# Nanobody replacements against a nuclear transport factor 2 family protein

The target is a nuclear transport factor 2 family protein from Seonamhaeicola maritimus.

Target sequence: MRQHSSIIVNLEKGWDSCKDYMIEDASFEAQGEAFTGVDKVKVYVDAMAGLANATMSGSSYKIHSSAFDEVNNTALFFATFTGTHSGDGGPIPPTNKTTNTHYVYSIKMNEEGMVENMTKIWNSSWAFRELGWMKI

Starting nanobody, numbered sequentially along the chain: EVQLVESGGGLVQAGGSLRLSCAASGSTGRVYAQRWYRQAPGKQRELVASIGKSGRLKYVDSVKGRFTISRDNAENTLYLQMNSLKPEDTAVYYCWDLRIHVTLEDYWGQGTQVTVSS

Predicted structure:
């Protein structure tokens, strides 16, 4: 059975599940208004935990491909998130609509094997349309 | 697939020593980093010692001068020498191994119990 890295499998479980794998002030970046002000991985993973525990409980992900660029000490993951807006915490009341949305993480590792930076490439417009969040 | 098996745990009196081993089997990929963690009852898991990509060693302050992490690449085994043991060192100790074999993958051992009696 294929084992996925603990780095990627713990992102939706919040910071306490990630902190063994990342420096405390690991930076986060993603292009898009949805991530305005989100510049630390801690903030990002706690938001993802909120989605998984409340807003889109029962959500899942599937990793399609991964690679490691040894020259740049960078792990790459291509995945799909599946979630249904069934709970509170979104920009509007639950729509009960489902998204299947692709994303890529680019994850920079330091000398100690800790994550120091994470960049997310993601089409938020696609996901928001699928979820019925188009007015945000 | 890499499997990690810890050994060398046990019961020891305060002031004593133990040497933990973590033998890796399976895929041989290149080691990126290796670590020992520990988890005492009712507490969060904490890093104890690490070997980085270039071989740089790091330790949590509470074990500096008492514990030594090392590895034997020929035997594919990671060690933790624990001297001057204290009751507060009582925990399950886990090894962790980060490797590159086409992709970046990490592995956890099942843990070995260390109990330090006063």
């Amino acid at each position: 059975m294929r084992q996925h890295s603990s780095i990627i499998v713990n992102l939706e479980k919040g910071w306490d599940s990630c902190k063994d794998y990342m420096i405390e002030d690991a930076s986060f970046e993603a292009q898009g208004e949805a991530f305005t002000g989100v510049d630390k991985v801690k903030v990002y993973v706690d938001a993802m935990a909120g989605l998984a525990n409340a807003t889109m409980s029962g959500s899942s992900y599937k990793i399609h491909s991964s690679a490691f660029d040894e020259v740049n000490n960078t792990a790459l993951f291509f995945a799909t998130f599946t979630g249904t807006h069934s709970g509170d915490g979104g920009p509007i009341p639950p729509t009960n609509k489902t998204t299947n949305t692709h994303y890529v993480y680019s994850i920079k590792m330091n000398e100690e094997g800790m994550v120091e930076n994470m960049t997310k490439i993601w089409n938020s417009s696609w996901a928001f349309r699928e979820l019925g969040w188009m007015k945000i | 697939e890499v499997q990690l098996v810890e050994s060398g745990g046990g019961l020891v009196q305060a002031g004593g020593s133990l040497r933990l081993s973590c033998a890796a089997s399976g895929s041989t990929g290149r080691v990126y980093a290796q670590r020992w963690y520990r988890q005492a009852p009712g507490k969060q898991r904490e890093l104890v010692a690490s070997i980085g990509k270039s071989g740089r060693l790091k330790y949590v302050d509470s074990v500096k001068g008492r514990f030594t992490i090392s590895r034997d690449n020929a035997e594919n085994t990671l060690y933790l020498q624990m001297n001057s043991l204290k009751p507060e060192d009582t925990a399950v100790y886990y090894c962790w191994d980060l490797r590159i074999h086409v992709t970046l993958e990490d592995y956890w051992g099942q843990g070995t119990q260390v109990t330090v009696s006063s």

All structures and binding effects here are computed predictions, and none has been measured.

## Candidate 1: R35Y

Q: The starting nanobody is our initial working design. Its R35, in CDR1, hydrogen-bonds to the backbone of target D20, E112 and G113 and rests against M114. If R35Y were made, would predicted binding suffer?

A: Yes, severely. The candidate cannot be placed reliably on the target, so its contacts are unknown. A broad, rigid ring may not fit where the flexible arginine does.

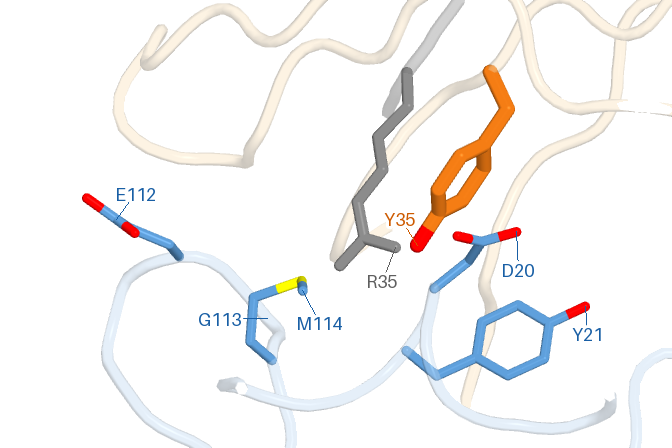
R35Y near target D20, E112, G113 and M114, with the old side chain gray, the new one orange and target residues blue. Here and below, any dashes link polar atoms that lie close in one sampled model; the text goes by what most predictions agree on, which may be fewer bonds.

## Candidate 2: Y32R

Q: Binder Y32, in CDR1, lies against target F68 and G113 and hydrogen-bonds to the N110 backbone. Does Y32R push predicted affinity up or down?

A: Down. Arginine keeps the F68 contact and bonds to target N73, but loses G113 and N110. Binder K53 and S54 also give up some hydrogen bonds, suggesting that the ring helps seat neighbouring CDR2.

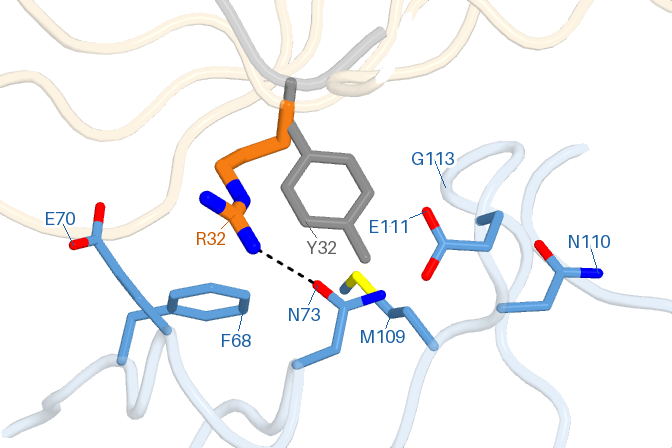
Y32R with target F68, N73, N110 and G113.

## Candidate 3: G52N

Q: Binder G52, in CDR2, only grazes target E111 and E112. Does G52N impair modelled binding?

A: No, it is left essentially intact. Asparagine hydrogen-bonds to target E112 and the E111 backbone, while binder K53 and S54 lose backbone bonds to E111. Gains and losses probably cancel, and the working design keeps glycine.

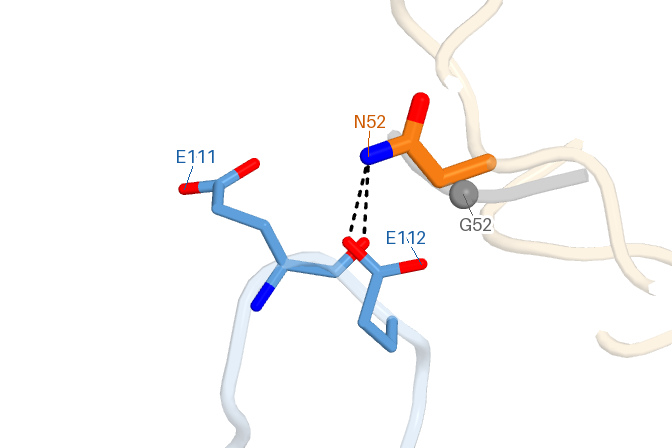
G52N beside target E111 and E112.

## Candidate 4: R56K

Q: Binder R56, in CDR2, forms a salt bridge with target E112. Say we engineer in R56K: gain, loss or no real change in predicted binding?

A: No real change. Lysine finds no lasting partner, so the bridge seems dispensable, perhaps because binder K58 also pairs with E112. The replacement is not adopted.

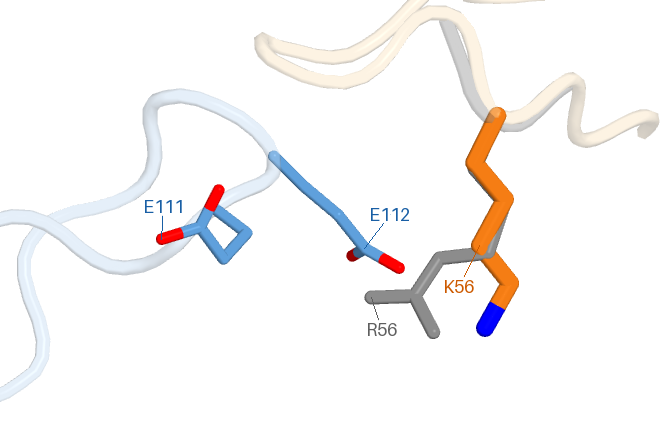
R56K near target E111 and E112.

## Candidate 5: V102K

Q: Binder V102, in CDR3, brushes target A67 and F68. How is computed binding affected by V102K?

A: It isn't, really. Lysine makes the same faint contact, suggesting that neither side chain contributes much to the interface. The working design is unchanged.

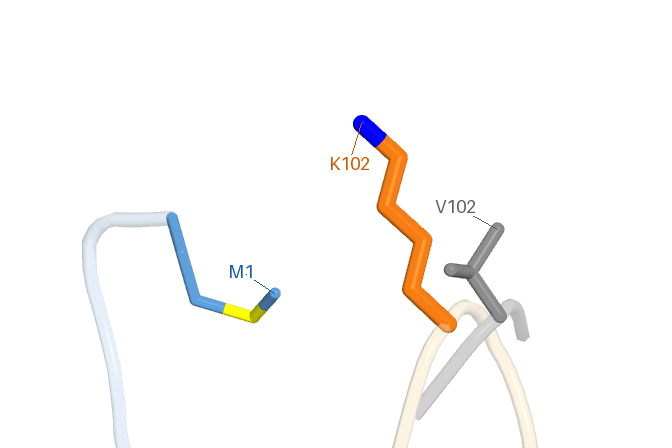
V102K with target M1.

## Candidate 6: L104F

Q: Binder L104, in CDR3, nestles against target F68 and M109. Does L104F tend to improve or spoil predicted binding?

A: It tends to spoil it. Phenylalanine additionally reaches target I7 and A75, but binder W96 loses target Y21 and binder L98 loses target G113. The larger ring may win its contacts by displacing the rest of the loop.

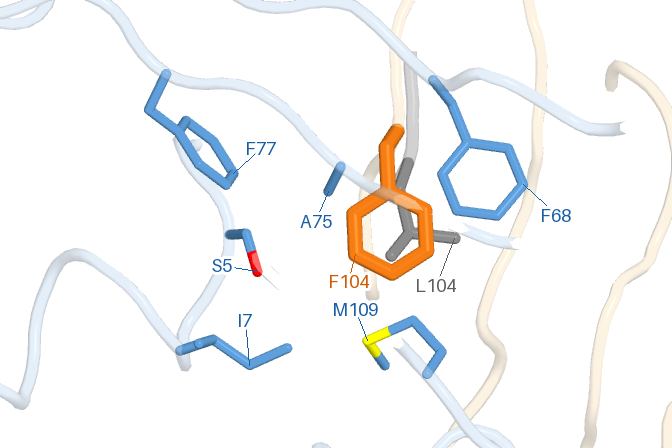
L104F among target I7, F68, A75 and M109.

## Candidate 7: I100R

Q: Binder I100, in CDR3, sits against target F68 and E70. If I100R were made, would modelled binding suffer?

A: Yes, greatly, and no trustworthy bound arrangement emerges. Although E70 offers an opposite charge, a long, charged side chain is probably a poor substitute for compact hydrophobic contact with F68.

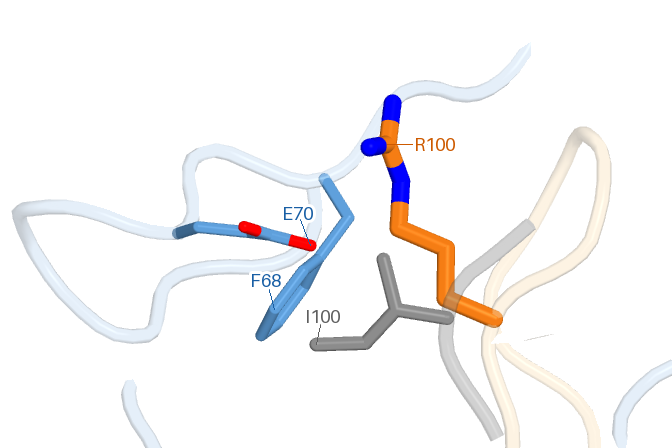
I100R beside target F68 and E70.

## Candidate 8: Y32Q

Q: Binder Y32 still touches target F68 and G113 and bonds to the N110 backbone. Would you expect Y32Q to move affinity up or down?

A: Down, in the prediction. Glutamine retains only the F68 contact. CDR3 picks up contacts with target S66 and A75, but binder K53 and S54 again lose backbone bonds to target E111. Arginine and glutamine both falling short points to the value of tyrosine's ring and hydroxyl.

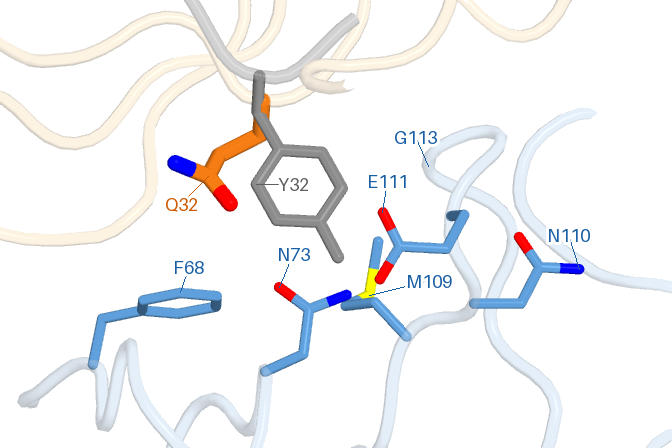
Y32Q with target F68, N110, E111 and G113.

## Candidate 9: V102G

Q: Binder V102 has only its glancing contact with target A67 and F68. Does V102G impair predicted binding?

A: No, it improves binding in the model. The backbone of G102 hydrogen-bonds to that of target F68, and binder L104 gains target A75, though the salt bridge from binder R56 disappears. Glycine probably lets the loop bend in a way that valine and lysine resist. V102G enters the working design.

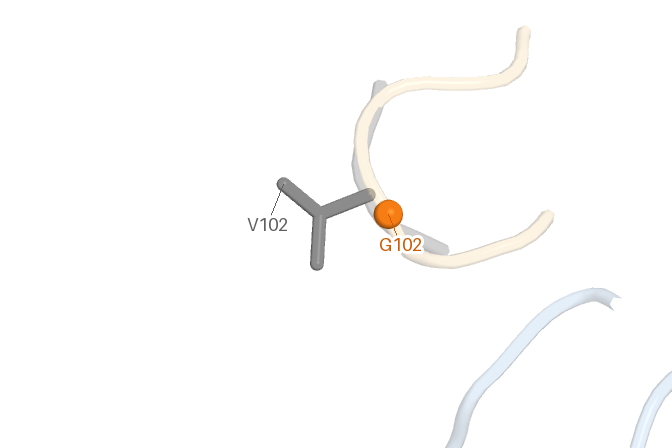
V102G, with no target residue near enough to be drawn.

## Candidate 10: L104F

Q: With G102 in place, binder L104 touches target F68, A75 and M109. Say we introduce L104F here: gain, loss or no real change in computed binding?

A: A large loss. The ring adds target S5, I7 and F77, yet binder I100 slips off target E70 and binder D106 no longer presses against target S6. Once more, extra bulk appears to disturb the rest of CDR3.

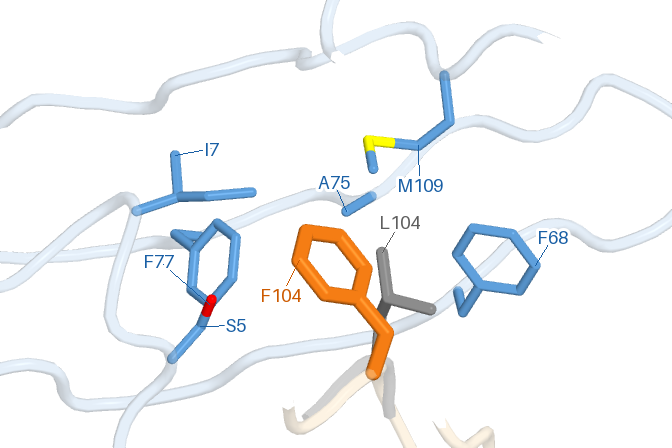
L104F among target S5, I7, F68, A75, F77 and M109.

## Candidate 11: L98G

Q: Binder L98, in CDR3, leans on target G113. How is predicted binding affected by L98G?

A: Negatively. Glycine makes no persistent contact. Binder Y32 loses target F68 and N110, and binder R35 loses target D20, despite new contacts from binder L47 and T103. Leucine likely props up CDR1 as well as covering G113.

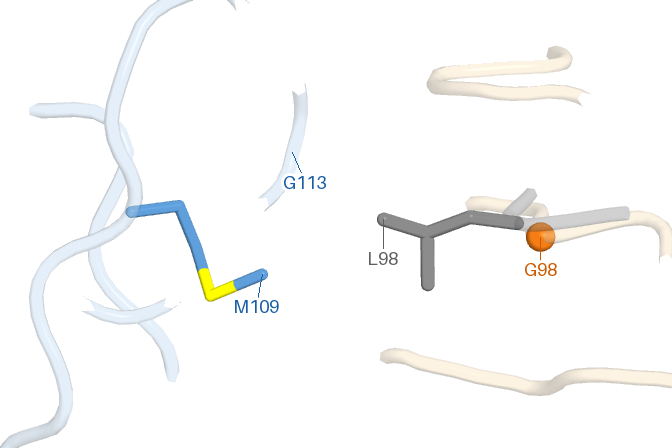
L98G near target M109 and G113.

## Candidate 12: L104R

Q: Binder L104 remains against target F68, A75 and M109. Is L104R expected to improve or spoil binding?

A: The prediction is that it spoils it. Arginine keeps A75 and M109 but loses F68, and other contacts reshuffle, with binder I100 leaving target E70. This hydrophobic patch probably suits neither a charge nor a side chain larger than leucine.

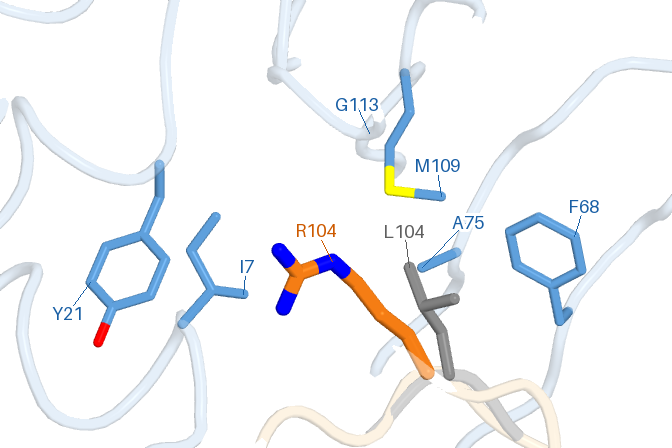
L104R with target F68, A75 and M109.

## Candidate 13: R35I

Q: Binder R35 bonds to the backbone of target D20, E112 and G113 and touches M114. If R35I were made, would predicted binding suffer?

A: No, it would actually improve. Isoleucine only skims E112 and M114, while binder K53 gains contacts with target E70, N73 and E111. A compact side chain may spare the cost of burying arginine's charge and let CDR2 settle closer, without the bulk of tyrosine. R35I joins V102G in the working design.

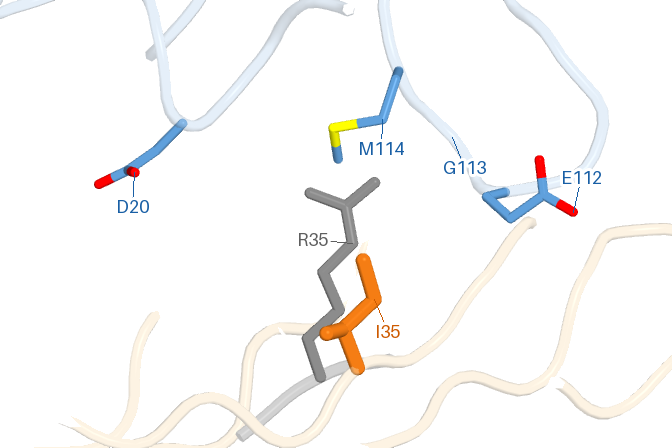
R35I near target D20, E112, G113 and M114.

## Candidate 14: G52H

Q: Binder G52 lies just within reach of target E111 and E112. Does G52H send modelled affinity up or down?

A: Sharply down. Histidine rests against E111 and bonds to its backbone, but binder K53 loses target E70 and N73. Asparagine was tolerated in the starting design, so the larger ring may be what pushes CDR2 out of position.

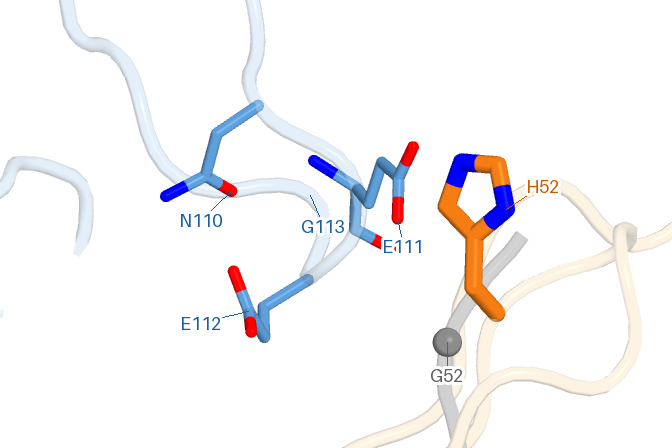
G52H beside target E111 and E112.

## Candidate 15: I100V

Q: Binder I100 contacts target F68 and E70. Does I100V impair computed binding?

A: No, it stays about level. Valine keeps those partners, while binder Y32 gains contact with target N73 and binder K53 loses its bond to the target E70 backbone. Unlike arginine, valine preserves the branched, hydrophobic character this site seems to prefer. The working design keeps isoleucine.

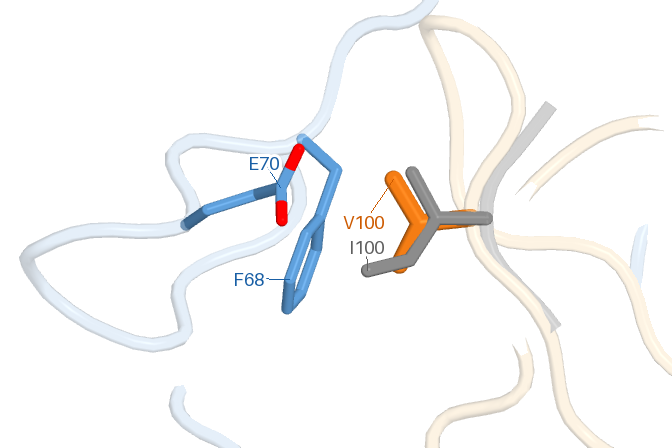
I100V against target F68 and E70.

## What this target wants from a binder

The best design overall is R35I+V102G. It is predicted to bind far better than the start, with a confidently modelled interface.

Final sequence: EVQLVESGGGLVQAGGSLRLSCAASGSTGRVYAQIWYRQAPGKQRELVASIGKSGRLKYVDSVKGRFTISRDNAENTLYLQMNSLKPEDTAVYYCWDLRIHGTLEDYWGQGTQVTVSS

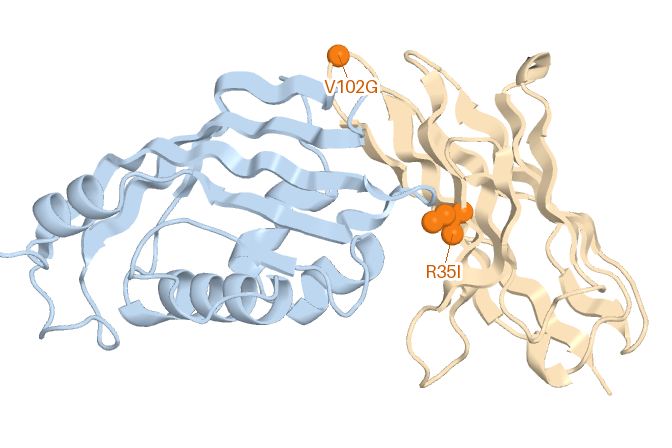
The final complex, with the target pale blue, the binder pale orange and the replacements R35I and V102G as orange spheres.

The predictions favor a closely fitted hydrophobic centre around target F68, A75, M109 and G113. On the binder, that means tyrosine at 32, leucine at 98 and 104, and isoleucine or valine at 100. They also favor glycine at 102, whose backbone pairs with target F68, and isoleucine at 35.

Around this centre, the model has binder K53 and S54 holding target E111, with K53 also reaching N73. Binder R30, R45, K58 and E105 form salt bridges with target E70, D20, E112 and R2, respectively. Binder W96 and W108 flank target Y21, and binder D106 bonds to target S5 and S6. These binder positions were never varied, so their individual worth is untested.

The predictions argue against the rings tried at binder positions 35, 52 and 104, arginine at 32, 100 or 104, glutamine at 32, and glycine at 98. Above all, they favor side chains that let the neighbouring loops stay seated, even when a larger one would touch more of the target.